Target, the RNA polymerase sigma factor 54 DNA-binding domain-containing protein from Bacillales: MNDQFSSALDASESSAASSTQVKSLLKDYVLNENKTKPLSDQKLADVIKKVHGISVSRRTIAKNREDLNIPSSSRRKEIGS
Binder at the start, an antibody Fv with heavy chain (HC) and light chain (LC): VH: EVQLVESGGGLIQPGGSLRLSCAASGLTVSDNFMHWVRQAPGKGLEWVSVLLVSGITLYADSVKGRFTISRNNSKNTLYLQMNSLRAEDTAIYYCARQGQNRLPSWGQGTLVTVSS VL: DIQMTQSPSSVSASVGDRVTITCRASQGIDSYLAWYQQKPGKAPQLLIYAASKLESGVPPRFSGSGSGTDFTLTITSLQPEDFASYYCQQSYYGPVLTFGGGTKVEIK

Folding the sequences together gives this model.
Amino acid sequence: MNDQFSSALDASESSAASSTQVKSLLKDYVLNENKTKPLSDQKLADVIKKVHGISVSRRTIAKNREDLNIPSSSRRKEIGS
Amino acid sequence: EVQLVESGGGLIQPGGSLRLSCAASGLTVSDNFMHWVRQAPGKGLEWVSVLLVSGITLYADSVKGRFTISRNNSKNTLYLQMNSLRAEDTAIYYCARQGQNRLPSWGQGTLVTVSS
Amino acid sequence: DIQMTQSPSSVSASVGDRVTITCRASQGIDSYLAWYQQKPGKAPQLLIYAASKLESGVPPRFSGSGSGTDFTLTITSLQPEDFASYYCQQSYYGPVLTFGGGTKVEIK
């Protein structure tokens, strides 16, 4: 009973539709993050998937973040002022 | 000094609509994640909605499809359009600004009463 | 959704008492936990963020601890102005928030 299944295709549709949305969300989350513990690319992927239903890999997060000239989490970290 | 001042609350019948306003000073609404949080009389706090800087909106399941959060940047004002109101929507509605992992700034609230 | 279970729902205490309030998350939330105080007829006020960091101006008799799923707010030497309701709030997924059910601290 596997007929029904086009649910495996949701990931590809999500991936194709998401680049502009992902960049907007990256800006939002990086702007609002705790700078003493910035959000890693994996955490950003997890949050974006959970909250917005957009499945993107850590690698895709990194590429979109780099396109926006946003440094990696380790380079965004402010050493306890 | 940050100030958030809600208005637009009142008495409305079930099925009715109201629009709440939150006028801000000391911060720019469009530069912050802005929230609505409500509290039914004698009850706890319930998150309602957030508007992100990008304009993306999120809603609690209990209000999704009925409430719309928005802003007018030239008036530095946040809004909550509430449609198809129910008795269980009766509450004080607060607007709040998110700072990283918390809400450091709150308005004093506006009361919405949904009653026949 | 992440559920926040707060206990006790109320506590009667005297000035000078030590009061402990707990909050439990339905999943791990690291240290994405804040505590608020609300006096009758007033908006909530932030006390603690990141589980254990005091907001500016908050008296040191307030402290927070915990990580993961179990969190505690402690008031050492309760003062008259501390009789209020207290709420925990998670922000593990950023802007999507959940509050605990609240704890009312009342004078004995």

Where does this binder sit? The target may be one domain of a longer protein. Its helices supply S24, L25, D28, Y29, L31, N32, K43, D46, V47, K50, V51 and H52 to the site, and its loops supply E33, N34, K35, T36, K37 and L39. The surface is mixed: greasy patches at L25, L31 and V51, acids at D28 and E33, and several lysines.

In the starting model, HC covers the stretch around D28. F33 in CDR-H1 rests on D28 and N32. In CDR-H2, L52 lies against D28, the backbones of V53 and S54 hydrogen-bond to it, and S54 adds a further hydrogen bond. I56 covers L25, and L58 covers V51 and H52. In CDR-H3, Q100 contacts E33 and N34. LC works through CDR-L3: Y92 on K43, Y93 on V47, K50 and V51, P95 on Y29, and V96 on V51.

The structures and the outcomes are all computed, not measured: a model builds each interface, and its effect on binding is predicted by scoring that model. Residues are numbered straight along each chain, not by an antibody scheme. Each candidate is compared with the best design so far, which at first is the starting design.

## Candidate 1: HC I56T

Would I56T in CDR-H2 strengthen how the binder grips the target?

Prediction: No, binding stays roughly where it was. The best design so far is unchanged.

I56 rests its greasy side chain on target L25. T56 is smaller and more polar, and it only grazes L25 and H52. The modelled contact thins out, yet the predicted binding hardly moves, which suggests that this spot carries little of the grip.

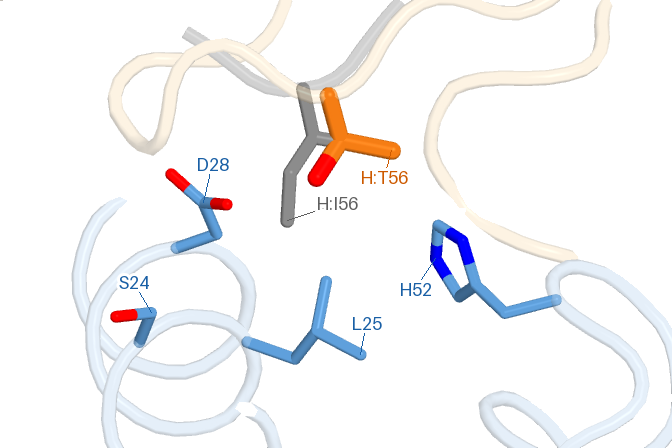
HC I56T in close-up, with the old side chain in gray, the new one in orange and target residues S24, L25, D28 and H52 in blue. These views use one predicted model apiece and draw its polar contacts as dashes; the text follows the consensus of the predictions, so the two can differ.

## Candidate 2: HC V53K

Target D28 is an acid, and lysine is a base. Does V53K, also in CDR-H2, reduce the binder's affinity for the target?

Prediction: Yes, it reduces it. The edit is not carried forward.

Before the edit, the backbone of V53 hydrogen-bonds to D28. With K53 that bond is gone, and the model shows no salt bridge in its place. The lysine lies against L31 instead, while K53 of LC, a different residue, gains a hydrogen bond to T36. A likely reason for the loss is that a charged side chain is a poor match for a greasy leucine.

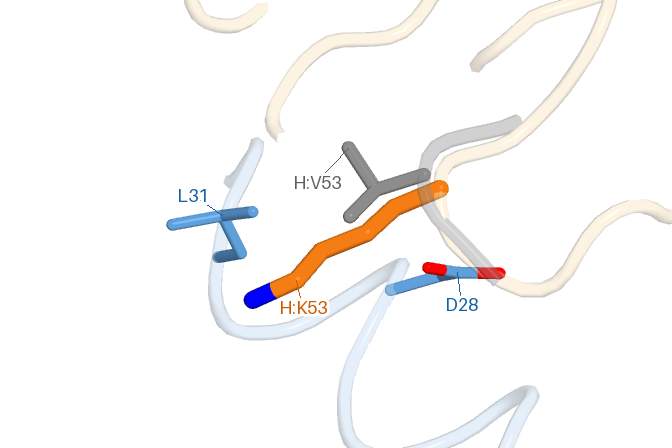
HC V53K in close-up, with target residues D28 and L31.

## Candidate 3: HC L58V

Thinking about L58V for the binder, a trim from one greasy side chain to a smaller one. Worth it?

Prediction: Probably, yes. A gain in binding is expected, and L58V joins the best design so far.

At the end of CDR-H2, L58 touches V51 and H52. V58 keeps V51 and gives up H52, and Y93 of LC also lets go of V51. On contacts alone this looks like a loss, so they do not explain the predicted gain. The edit does keep the position greasy where it meets a greasy target residue.

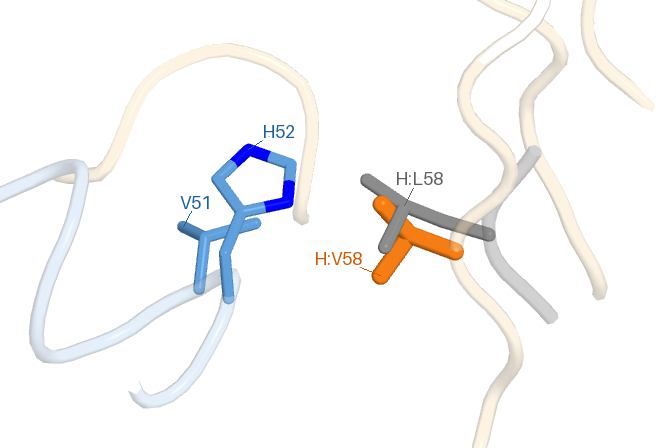
HC L58V in close-up, with target residues V51 and H52.

## Candidate 4: HC Q100K

Here a neutral side chain in CDR-H3 becomes a positive one, close to the acid E33. With Q100K, would the binder hold onto the target more firmly?

Prediction: No, about as firmly as before. The best design so far stays as it was.

Q100 lies against E33 and N34, and K100 lies against the same two residues. Opposite charges might be expected to pair here, but the model shows no salt bridge with E33. With the contacts unchanged, a flat prediction is no surprise.

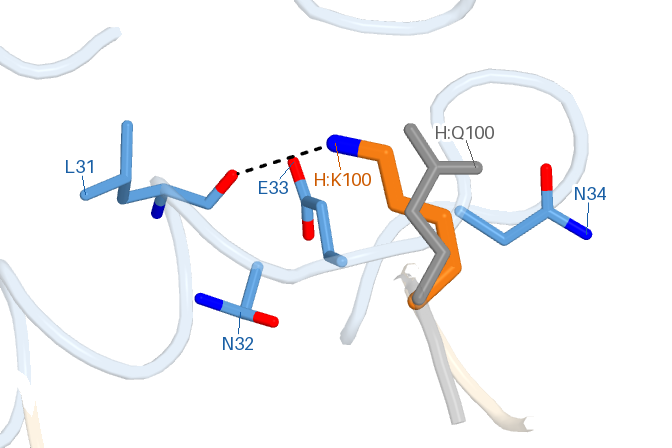
HC Q100K in close-up, with target residues L31, N32, E33 and N34.

## Candidate 5: LC V96W

Could V96W, which puts a much larger aromatic side chain into CDR-L3, weaken the interaction with the target?

Prediction: Unlikely; it should stay similar. The edit is not carried forward.

V96 sits snugly on target V51. W96 has far more surface to offer, but in the model it makes only slight contact with V51. A bigger side chain does not guarantee a bigger contact.

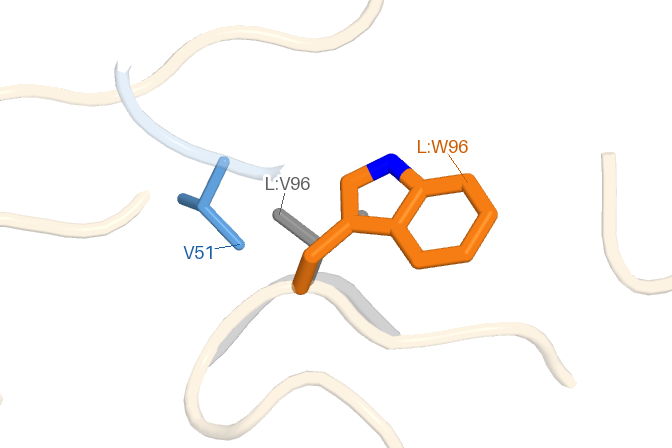
LC V96W in close-up, with target residue V51.

## Candidate 6: HC L52T

Would L52T, which brings a polar side chain to CDR-H2 beside D28, strengthen how the binder grips the target?

Prediction: No, it weakens the grip, and by a large margin. The best design so far keeps L52.

L52 lies against D28. T52 does too, and it adds a hydrogen bond to the same residue. Elsewhere, V53 of HC moves onto L31 but loses its backbone bond to D28, while on LC D30 contacts K37 and Y32 hydrogen-bonds to the backbone of K37. New contacts outnumber lost ones, so they don't account for so steep a predicted fall. One possible reason is the loss of leucine's larger greasy surface.

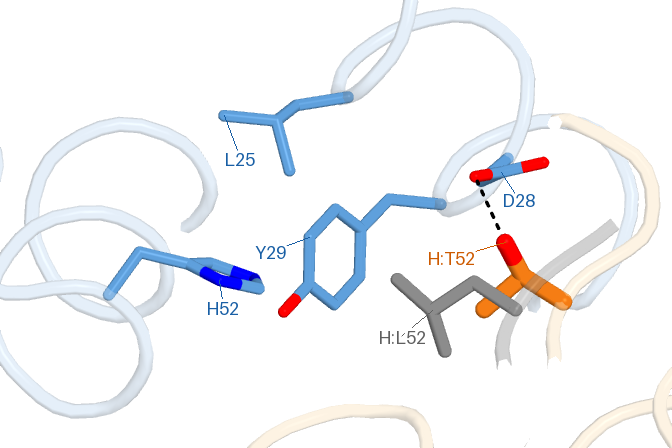
HC L52T in close-up, with target residues L25, D28, Y29 and H52.

## Candidate 7: LC P95E

Does P95E, a swap of a compact, uncharged residue in CDR-L3 for an acid, reduce the binder's affinity for the target?

Prediction: Yes, it reduces it. P95 stays.

P95 rests on target Y29. E95 still does, and it gains hydrogen bonds to Y29 and H52. Again the contacts look richer while the predicted binding drops. The cost may lie in burying a charge, since a charged group gives up favorable contact with water when it enters an interface.

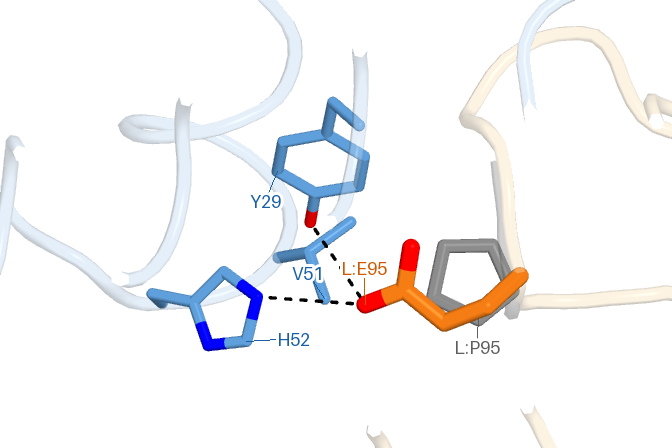
LC P95E in close-up, with target residues Y29, V51 and H52.

## Candidate 8: LC K53N

Thinking about K53N for the binder, a shorter and neutral side chain in CDR-L2. Worth it?

Prediction: Not for binding; no change is expected. The best design so far stands.

The side chain of K53 hydrogen-bonds to the backbone of S81, near the target's tail. N53 makes no lasting contact at all. Losing that bond costs nothing in the prediction, so it probably contributes little to the modelled grip.

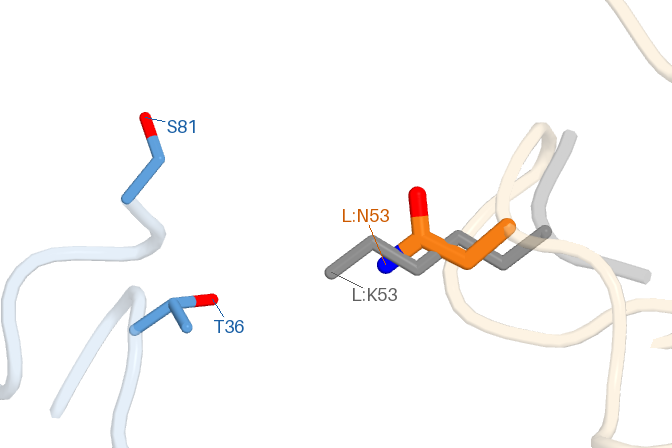
LC K53N in close-up, with target residues T36 and S81.

## Candidate 9: HC N101K

In CDR-H3, next door to Q100, a small polar residue becomes a long positive one. With N101K, would the binder hold onto the target more firmly?

Prediction: No, less firmly. The edit is dropped.

N101 only brushes N32 and N34 in this model. K101 reaches L39 and lies against it, which is more contact than before. The likely trouble is its kind: a charged side chain gains little from a greasy leucine, much as at HC position 53.

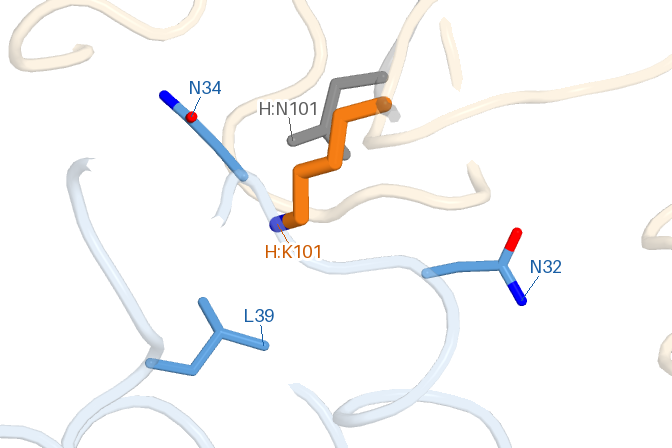
HC N101K in close-up, with target residues N32, N34 and L39.

## Candidate 10: HC Q98M

Could Q98M, which replaces a polar side chain in CDR-H3 with a flexible greasy one, weaken the interaction with the target?

Prediction: Unlikely; it should strengthen it. Q98M is carried forward, alongside L58V.

Q98 hardly meets N32, while M98 lies firmly against it. The neighbors change as well: the backbone of Q100 now hydrogen-bonds to N32, including a backbone-to-backbone bond, and V53 of HC settles on L31. The gain plausibly comes from methionine's greasy surface making a closer fit, with the loop bonding better around it.

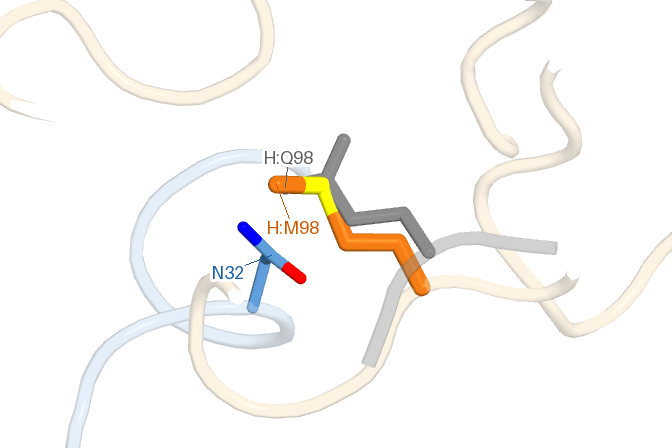
HC Q98M in close-up, with target residue N32.

## Candidate 11: HC N101R

Position 101 comes up again, now with Q98M in place. Would N101R strengthen how the binder grips the target?

Prediction: No, it weakens the grip. N101 remains.

In the best design so far, N101 is better placed than it was earlier, with a backbone-to-backbone hydrogen bond and a further hydrogen bond to N32. R101 gives up both and lies against L39, as K101 does. Q100 also loses its backbone-to-backbone bond with N32, and Y92 of LC loses its backbone bond to K43. The lost hydrogen bonds fit the predicted drop.

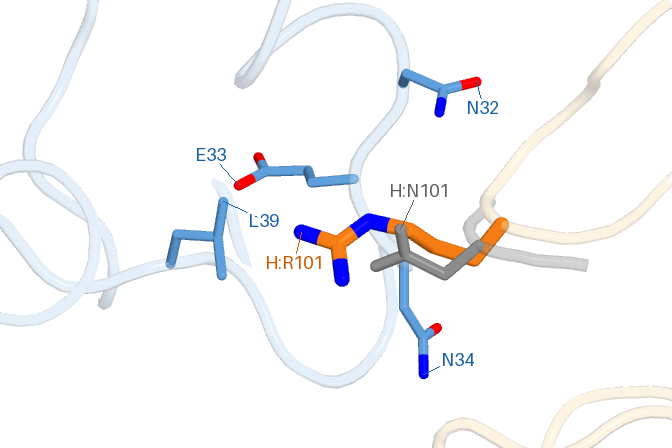
HC N101R in close-up, with target residues N32, E33, N34 and L39.

## Candidate 12: HC Q100K, on the newer design

Q100 now has more to lose, since it bonds to N32 through its backbone and to the backbone of K35 through its side chain. Does Q100K reduce the binder's affinity for the target this time?

Prediction: No, it leaves it as is. The best design so far is unchanged.

K100 keeps the backbone-to-backbone bond with N32 and the contact with N34. It loses the other backbone bond to N32, the bond to K35 and the contact with E33, while F33 of HC gains contact with Y29. The surviving backbone bond, which needs no particular side chain, may help to explain the tolerance.

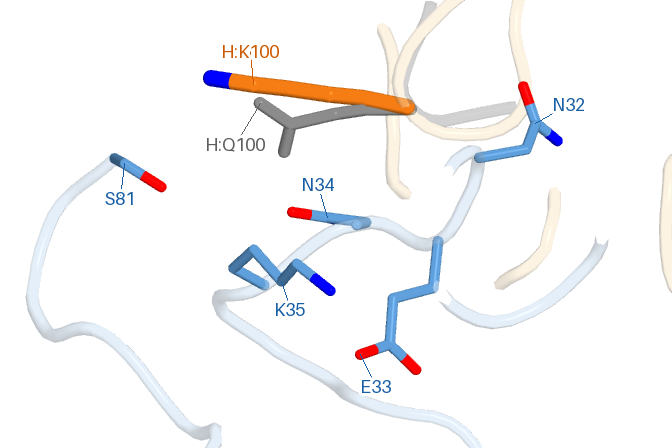
HC Q100K in close-up on the newer design, with target residues N32, E33, N34, K35 and S81.

## Candidate 13: LC Y93D

Thinking about Y93D for the binder, an aromatic side chain in CDR-L3 traded for a small acid. Worth it?

Prediction: Not for binding; no change is expected. Y93 stays.

Y93 lies across V47 and K50. D93 loses V47 but keeps K50 and forms a salt bridge with it. Two different chemistries come out level here, perhaps because the attraction between opposite charges makes up for the lost aromatic surface.

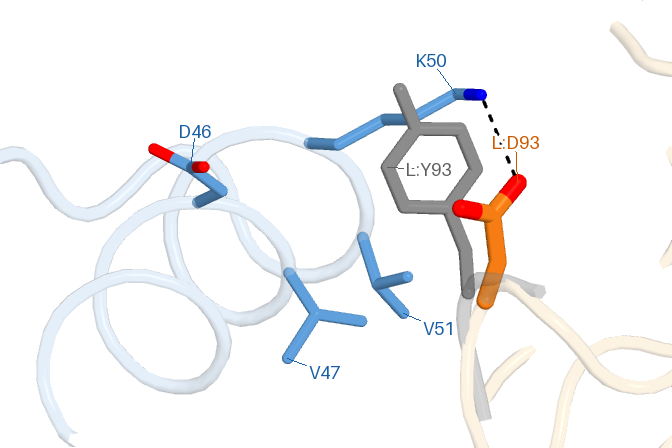
LC Y93D in close-up, with target residues D46, V47, K50 and V51.

## Candidate 14: HC Q100R

Arginine is longer than lysine and carries the same charge. With Q100R, would the binder hold onto the target more firmly?

Prediction: No, about as firmly as before. The edit is not carried forward.

R100 keeps the backbone-to-backbone bond with N32, lies against K35 and forms a salt bridge with E78. In exchange, Q100's contacts with E33 and N34 go, as do its other hydrogen bonds, and N101 loses a hydrogen bond to N32. F33 of HC picks up Y29. Gains and losses seem to cancel, and the new salt bridge brings no predicted benefit overall.

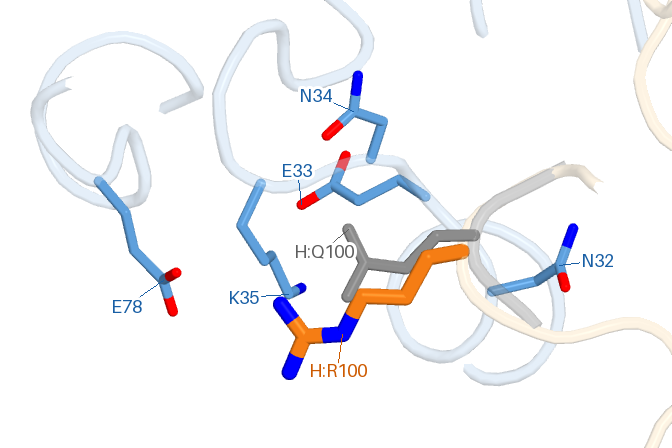
HC Q100R in close-up, with target residues N32, E33, N34, K35 and E78.

## Candidate 15: LC V96I

Could V96I, a slightly larger greasy side chain in CDR-L3, weaken the interaction with the target?

Prediction: Unlikely; it should stay similar. V96 is kept.

Both V96 and I96 rest on target V51. With the edit, P95 of LC also reaches V51, and F33 of HC reaches Y29. These additions don't register in the predicted binding, and the contacts don't say why.

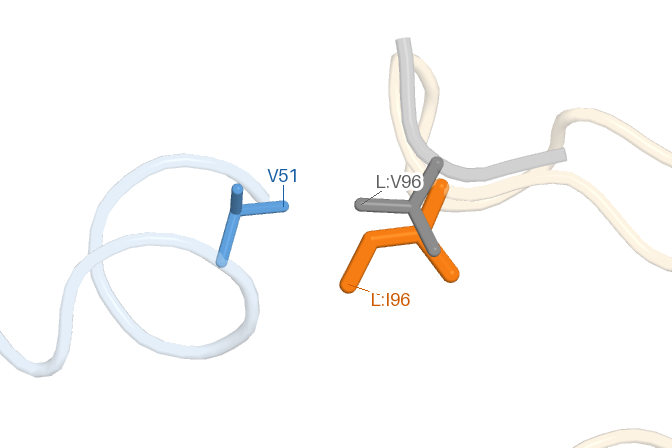
LC V96I in close-up, with target residue V51.

## Candidate 16: HC F33I

Would F33I, which swaps an aromatic side chain in CDR-H1 for a branched greasy one, strengthen how the binder grips the target?

Prediction: No, binding stays roughly where it was. F33 stays in the best design so far.

F33 spans D28 and N32, whereas I33 touches only N32. Around it, S54 of HC gains contact with S24, the backbone of N101 hydrogen-bonds to N32, and V53 of HC loses L31. Since isoleucine is also greasy, the position may not need an aromatic ring.

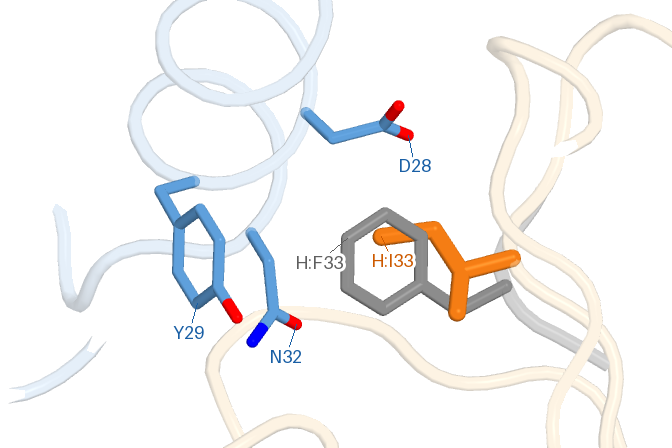
HC F33I in close-up, with target residues D28, Y29 and N32.

## Candidate 17: LC K53Y

Does K53Y, an aromatic side chain in CDR-L2, reduce the binder's affinity for the target?

Prediction: No, it leaves it as is. The edit is not carried forward.

In this model K53 hydrogen-bonds to T36 rather than to S81. Y53 merely skims T36. As with K53N, a hydrogen bond disappears without a predicted cost, so this position again looks marginal.

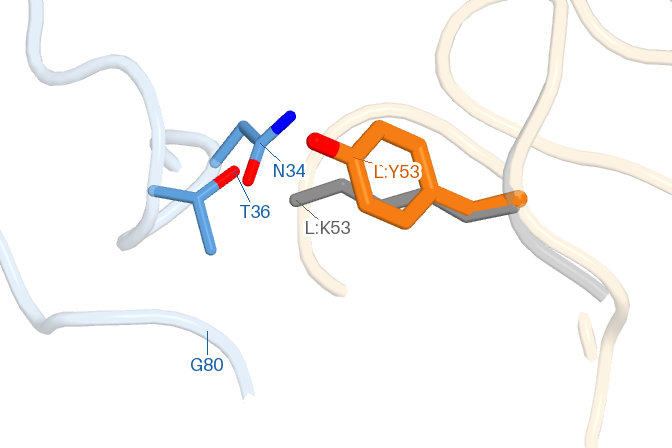
LC K53Y in close-up, with target residues N34, T36 and G80.

## Candidate 18: LC Y49Q

Thinking about Y49Q for the binder, an edit in the light-chain framework rather than in a binding loop. Worth it?

Prediction: Not for binding; no change is expected. Y49 stays.

Neither Y49 nor Q49 makes a lasting contact with the target. An uncharged swap at a residue that doesn't touch the target has little opportunity to change the grip, and the prediction agrees.

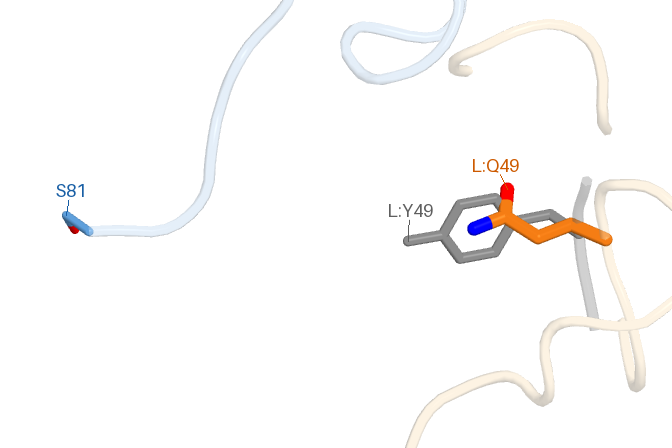
LC Y49Q in close-up, with target residue S81.

## What does this target want from a binder?

That was the last candidate. The overall best is the starting design with L58V + Q98M in HC, and it is predicted to bind far better than the start: VH: EVQLVESGGGLIQPGGSLRLSCAASGLTVSDNFMHWVRQAPGKGLEWVSVLLVSGITVYADSVKGRFTISRNNSKNTLYLQMNSLRAEDTAIYYCARMGQNRLPSWGQGTLVTVSS VL: DIQMTQSPSSVSASVGDRVTITCRASQGIDSYLAWYQQKPGKAPQLLIYAASKLESGVPPRFSGSGSGTDFTLTITSLQPEDFASYYCQQSYYGPVLTFGGGTKVEIK

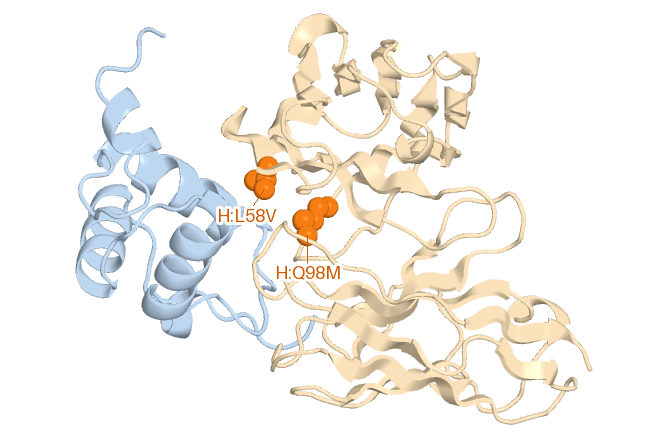
The whole final complex, with the target in pale blue, the binder in pale orange and the side chains that differ from the start as orange spheres.

Which positions carry the interface? The predictions point first to HC. In CDR-H2, position 52 favors a greasy leucine beside D28, and threonine there brings the steepest predicted loss. Position 53 favors valine over lysine, and its backbone bonds to D28. Position 58 favors valine over leucine against V51, for reasons the contacts leave open. In CDR-H3, position 98 favors methionine over glutamine against N32, and position 101 favors asparagine over lysine or arginine. S54 also bonds to D28, but no edit tests it.

On LC, position 95 favors proline over glutamate on Y29. Y92 on K43 and Y32 on L39 and K43 look useful in the final model, though neither is tested.

Which positions are forgiving? HC 33 accepts phenylalanine or isoleucine, HC 56 accepts isoleucine or threonine, and HC 100 accepts glutamine, lysine or arginine. LC 96 accepts valine, isoleucine or tryptophan, LC 93 accepts tyrosine or aspartate, and LC 53 accepts lysine, asparagine or tyrosine. No edit tried at these positions brings a predicted gain.

What should a binder avoid? The predictions disfavor a positive charge at HC 53 or 101, where it ends up against a leucine, and a negative charge at LC 95. They also caution against judging a design by its list of contacts: L52T and P95E both add hydrogen bonds and are predicted to bind worse, while L58V loses contacts and is predicted to bind better. Overall, the predictions favor well-fitted greasy side chains at HC 52, 53, 58 and 98, with asparagine kept at HC 101. Whether any of these designs truly binds remains unknown.